# Nanobody variants against serine-protein kinase RsbW

Target, serine-protein kinase RsbW from Desulfovibrionaceae: MDEVVVLRLSNQLPELDRLAEAVEAFGERHGFPRKTVYQLRLVLDELLTNVISYGFSDNKDHEIEVEIRLAGSQLQFRIEDDAAPFDPLRVDSPDLTTTVEDRAIGGLGIHLVRKLMDSVHYERRDDKNRLFLEKTIS

Starting nanobody, numbered sequentially rather than by an antibody scheme: QLQLVESGGGLVQAGGSLRLSCTASGSSKFMGWFRQGPGKEREFVAVISYNGDFTFYVDSVKGRFTISRDNAKNTLYLQMNSLKSEDTAVYYCAAFRTLSSKYPYWGKGTRVTVSS

The two are predicted to dock like this:
Amino acid sequence: MDEVVVLRLSNQLPELDRLAEAVEAFGERHGFPRKTVYQLRLVLDELLTNVISYGFSDNKDHEIEVEIRLAGSQLQFRIEDDAAPFDPLRVDSPDLTTTVEDRAIGGLGIHLVRKLMDSVHYERRDDKNRLFLEKTIS
Amino acid sequence: QLQLVESGGGLVQAGGSLRLSCTASGSSKFMGWFRQGPGKEREFVAVISYNGDFTFYVDSVKGRFTISRDNAKNTLYLQMNSLKSEDTAVYYCAAFRTLSSKYPYWGKGTRVTVSS
């Protein structure tokens, strides 16, 4: 019933396959609806792609830790990395008037996370970024 | 190289409707519409995820525009109802892996003109 899984991922995009497999397996063990598992994968892929794409400017090995915790019906994720400070919750609303040539399509990802998760919280501590996500599984 | 081809633009009277299409040469996790009005910068209009579980619209089009996709045909749609002169723009189809992508694939655009 209750379970905690911790994955340690390198800062390489193929590692997202390992995360996806772990989330699929976790959802299967606990009987999550297929839609719920898909939504979790969508949120985590968005967040981890951003961490990998923005957080590490060298080719050195870096670690991203993902903790998956289920207690009762409450699912929690903790995503921790040693990237430069980056708070995805502090990104302003999407810049809907800025030209594409000079900017990323920024800010839309947080709307995805906030729509699909019940809560999200960021902190910077001990030179690491820590992001916490919560969702009640029905 | 993902290729995107928009169609369906044209001249329409205010209050009218128009449906845009964008055919892609392959699939993408997110697809969306952007537009560039006369003398303005390109702006976001709407986005949809592959399975449709997530959609998001700029406030000025909520309730009037509907984004959808047909994954069997690799085709993205934008149904535009209750058109206003402010909706006059070149509309661009875009495809991207994440909503934070810096380098989406773009179509060449299709022109929509809304007259009074």

All structures and outcomes here are computed predictions, with no experiments behind them.

## The hydrophobic patch around target I105 and L112

Problem 1. Would you expect the binder mutations L99→N and P104→G to destabilise the complex?

Solution. Yes, the complex is predicted to be less stable. Binder L99 lies against target E46, L108, G109 and L112, while binder P104 touches target I105. The variant cannot be placed reliably. Polar asparagine may suit this leucine-rich patch poorly, and glycine may loosen the loop.

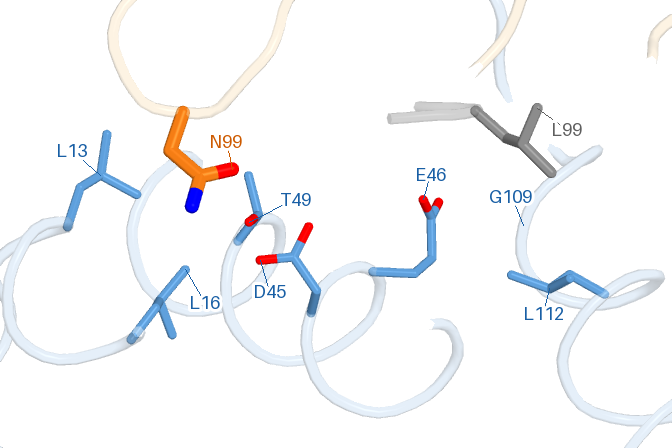
L99→N overlaid on the earlier pose, with the old side chain gray, the new one orange, and target residues including E46 and L112 blue. Here and below, any dashes link polar atoms that lie close in one sampled model; the text follows the consensus of the predictions, so the two can differ.

Problem 2. Is F30→M likely to harm binding?

Solution. Yes, it is predicted to be harmful. Binder F30 rests on target L42, and the variant has no dependable pose. Methionine is also hydrophobic, so the contacts leave the loss in this background unexplained.

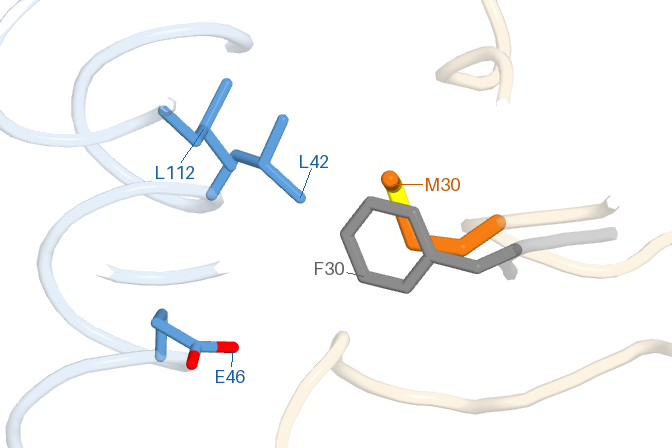
F30→M with target L42, E46 and L112.

Problem 3. Would ordering F54→S with S101→G give you a better binder?

Solution. No, expect a far worse one. Binder F54 covers target H111, L112 and K115, whereas binder S101 only grazes target I105. No convincing pose emerges. Losing the large ring is the likelier cause, though neither mutation is tested alone.

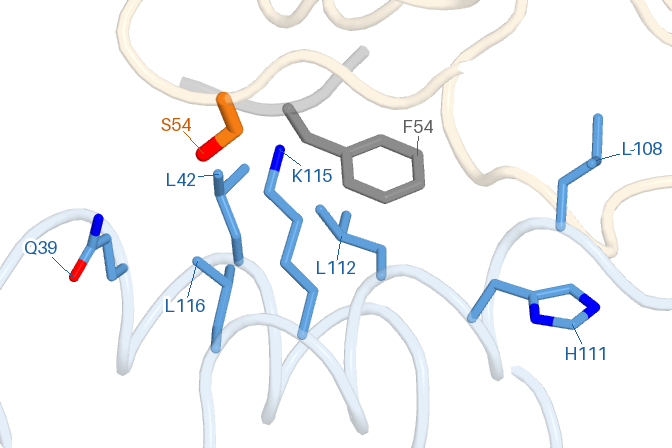
F54→S with target H111, L112 and K115.

Problem 4. Is R97→S with L99→V an improvement over the best design so far?

Solution. No, it is a large predicted step backward. Binder R97 lightly touches target L16, D45 and T49, and binder L99 reaches target L108 and L112. The variant's placement is uncertain, perhaps because both shorter side chains leave gaps.

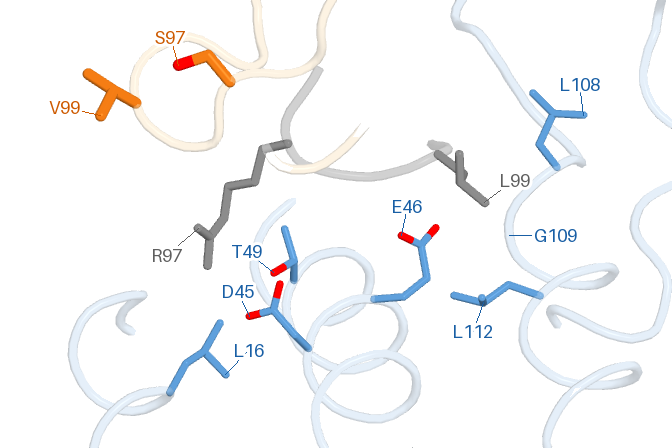
R97→S and L99→V overlaid on the earlier pose, with target D45, E46 and L112.

Problem 5. Should F56→Y with K102→R destabilise the complex?

Solution. No, predicted stability stays about the same, and neither mutation is kept. Binder Y56 retains target L108 and trades H111 for P94. Binder position 102 exchanges contact with target A104 for a backbone-to-backbone hydrogen bond with target R103. These trades and smaller shifts elsewhere appear to balance.

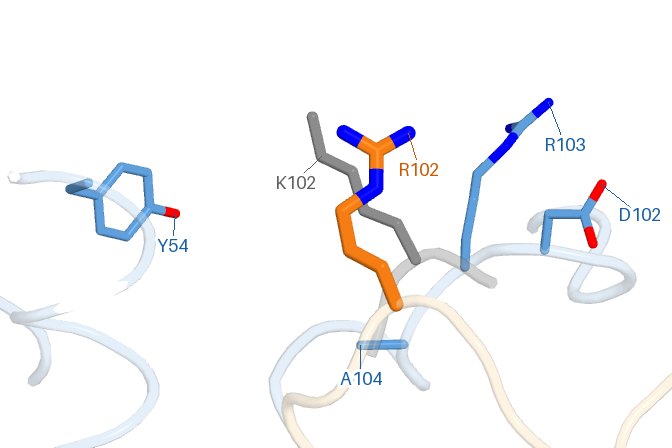
K102→R with target Y54, R103 and A104.

Problem 6. Are F30→N and F96→I likely to hurt binding?

Solution. Yes, the predicted harm is large. Binder F30 and F96 meet target L42 and I105 respectively, and without them no reliable pose is found. Polar asparagine facing leucine is a plausible cost, although branched isoleucine may also fit poorly.

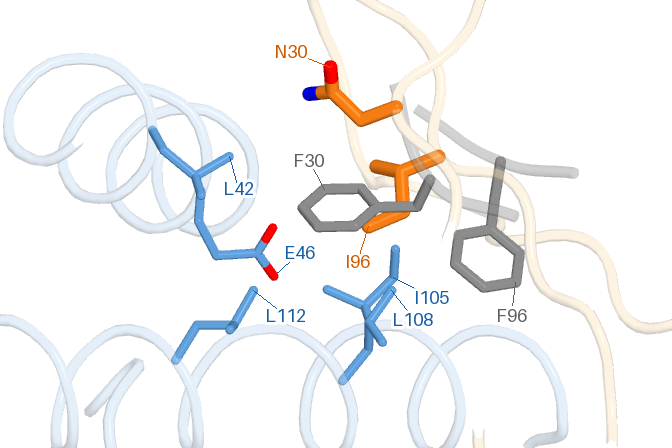
F30→N and F96→I with target L42, I105 and L112.

Problem 7. Would F96→Q with R97→K give you a better binder?

Solution. No, the prediction is far worse, and the start remains the best design so far. The variant finds no trustworthy position. Glutamine offers a polar group to target I105, while lysine keeps arginine's charge near target D45 but loses its broad hydrogen-bonding tip. Either could matter.

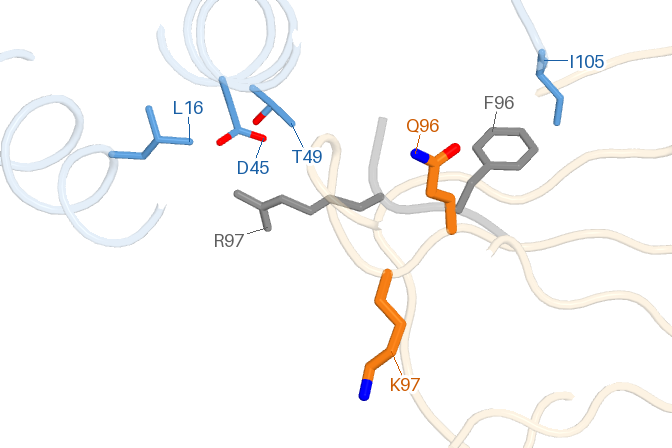
F96→Q and R97→K overlaid on the earlier pose, with target D45 and I105.

## The target's R103 loop and neighbouring helices

Problem 8. Does P104→Y improve on the best design so far?

Solution. Yes, it is a predicted improvement and is carried forward. Where proline touches target I105, binder Y104 lies against target R103 and hydrogen-bonds to its backbone. Elsewhere, binder F30 gains target L112 and binder F44 gains target I105, although binder K29 approaches the similarly charged target R41. Tyrosine's reach, or release from proline's rigidity, may help the binder settle.

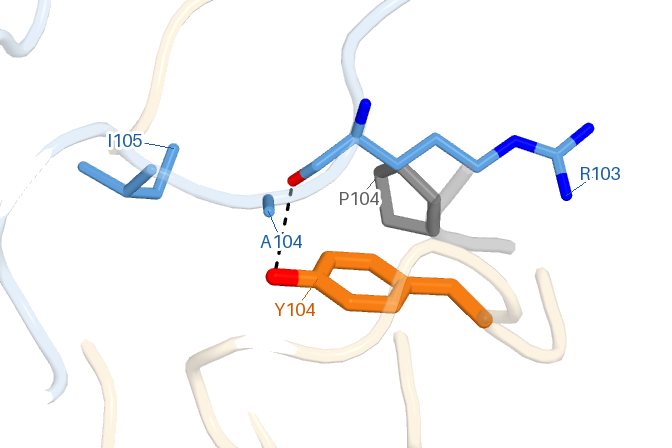
P104→Y with target R103, A104 and I105.

Problem 9. Would you expect F54→R with K102→N to destabilise the complex?

Solution. Yes, severe destabilisation is predicted. Binder F54 now contacts target L108, H111, L112 and K115, and binder K102 leans on target Y54. The variant has no credible pose. Arginine brings positive charge toward target K115 and, like serine earlier, removes a ring that this patch probably favors. The mutation at 102 may contribute too.

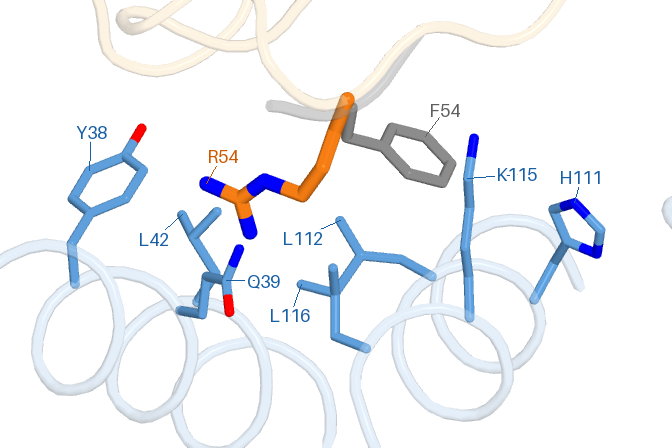
F54→R overlaid on the earlier pose, with target H111, L112 and K115.

## The helix carrying target K35, Y38 and L42

Problem 10. Is S49→Y with Y50→T likely to harm binding?

Solution. Yes, predicted binding is worse. Both original binder residues skim target Y38. Binder Y49 reaches target L42, but T50 makes no lasting contact. Meanwhile binder F30 loses target L112, and binder F54 loses target L108 and H111. The added bulk may displace useful neighbours.

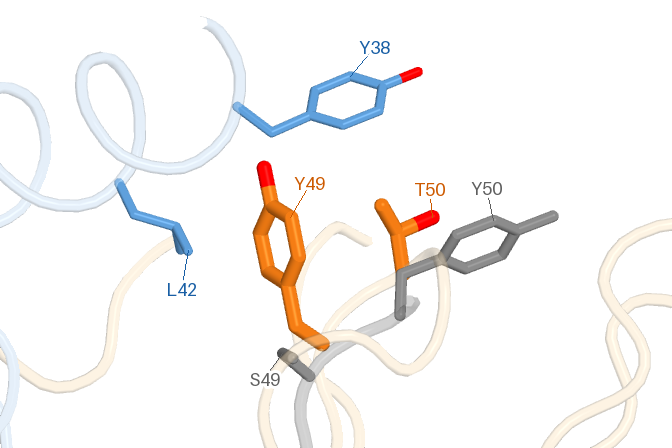
S49→Y and Y50→T with target Y38 and L42.

Problem 11. Would ordering D53→M with R97→Y get you a better binder?

Solution. No, a worse one is expected. Binder position 53 shifts from target Y38 to K35. In the best design so far, binder R97 forms a salt bridge with target D17, whereas tyrosine merely brushes target L16 and D45. Binder Y104 also loses its hydrogen bond. The missing charge pair plausibly explains part of the decline.

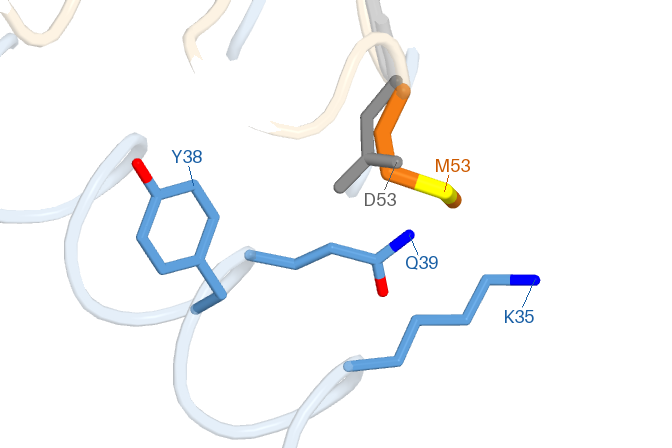
D53→M with target K35, Y38 and Q39.

Problem 12. Is K29→P with N51→Y an improvement over the best design so far?

Solution. Yes, predicted binding improves, and both mutations are kept. Binder P29 only grazes target Y38 and L42, giving up lysine's salt bridge with target D45 but also its proximity to positive R41. Binder Y51 spans target K35 and Y38, where asparagine meets only Y38, and binder Y50 settles against that same ring. Broader packing, reduced repulsion or both may outweigh the contacts lost here and elsewhere.

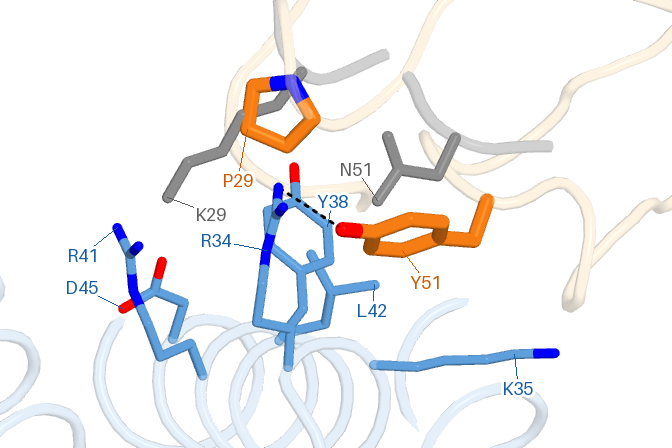
N51→Y and K29→P with target K35, Y38, R41 and D45.

Problem 13. Should Y50→F destabilise the complex?

Solution. No, modelled stability is about the same, so binder Y50 stays. Either ring rests against target Y38, suggesting that the hydroxyl adds little.

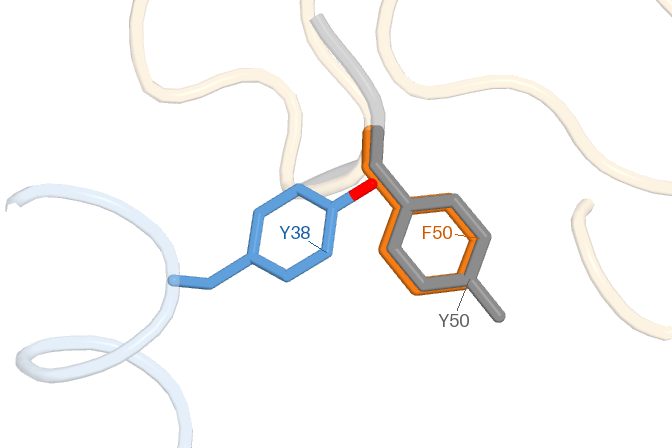
Y50→F with target Y38.

Problem 14. Is P29→S likely to be harmful to binding?

Solution. No, it is predicted to be neutral, and binder P29 stays. Serine, like proline, makes only glancing contact with target Y38 and L42, so proline's rigidity seems unnecessary.

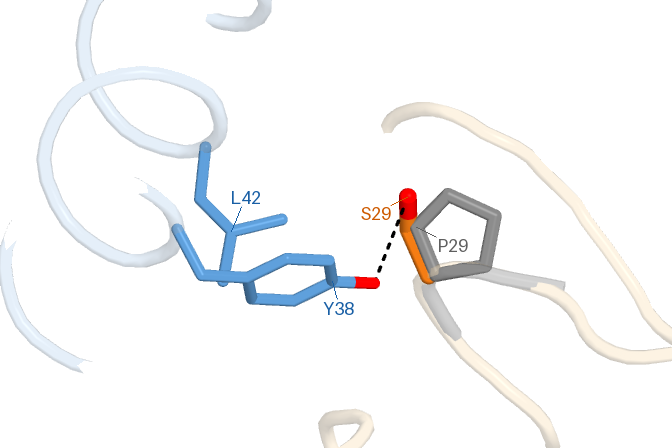
P29→S with target Y38 and L42.

## The central surface from target L42 to N50

Problem 15. Would ordering F30→M with F96→M give you a better binder?

Solution. Yes, a better binder is predicted, and both mutations are carried forward. Binder M30 preserves contact with target L42 and L112, while position 96 lets go of target I105. Binder F44 regains target L108, binder F56 regains target H111, and binder T98 hydrogen-bonds to target T49. Flexible methionines may let their neighbours seat better. Since F30→M alone fares worse in the starting design, its effect apparently depends on M96 or the intervening mutations.

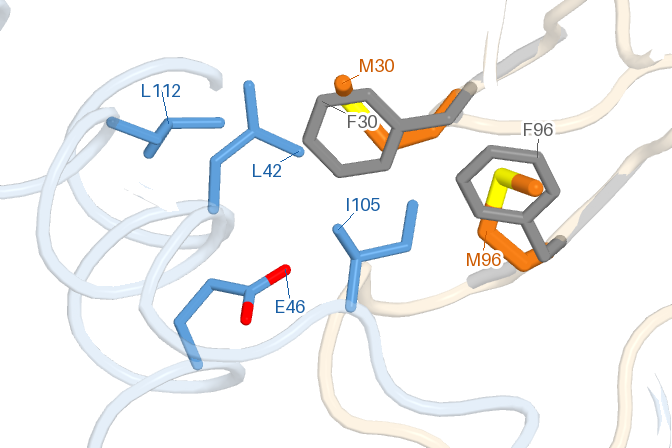
F30→M and F96→M with target L42, I105 and L112.

Problem 16. Does Y51→W with S100→R improve on the best design so far?

Solution. No, it is a predicted step backward. Binder W51 keeps contact with target K35 and Y38. Binder R100 retains a backbone hydrogen bond to target E46, but loses the one to Y54 and serine's side-chain bonds to E46 and N50. Binder F44 and F56 also lose target L96. Arginine is probably too large for this polar site, though tryptophan may share the blame.

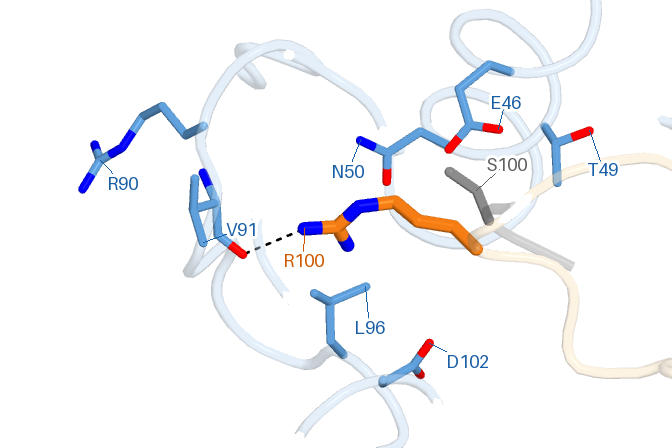
S100→R with target E46, T49 and N50.

## The whole interface

The best design overall comes from trial 15: QLQLVESGGGLVQAGGSLRLSCTASGSSPMMGWFRQGPGKEREFVAVISYYGDFTFYVDSVKGRFTISRDNAKNTLYLQMNSLKSEDTAVYYCAAMRTLSSKYYYWGKGTRVTVSS

It carries K29→P, F30→M, N51→Y, F96→M and P104→Y. Its interface is modelled with confidence, and its predicted binding is far better than the start's.

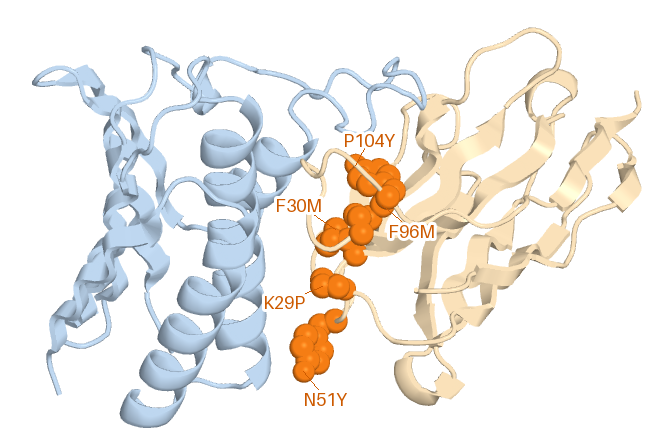
The final complex, with the target pale blue, the binder pale orange and side chains that differ from the start as orange spheres.

At the centre, the predictions favor keeping binder residues 97 to 100: arginine to pair with target D17 and D45, threonine to hydrogen-bond with T49, leucine to reach L108 and L112, and a small serine to bond with E46 and N50.

Around that loop, they favor aromatic side chains at binder positions 44, 54 and 56, covering target L96, L108, H111 and L112, and at 50 and 51, against target Y38. Binder position 30 appears to need a hydrophobic residue, with methionine favored in combination with M96, while position 29 accepts proline or serine. Binder Y104 helps when introduced, although its contact with target R103 is not evident in the final model.

The predictions argue against polar replacements at binder positions 30, 54, 96 and 99, substitutions at 97, shortening at 99, and extra bulk at 49 or 100. These cautions come from paired mutations, so each is an inference about the individual position.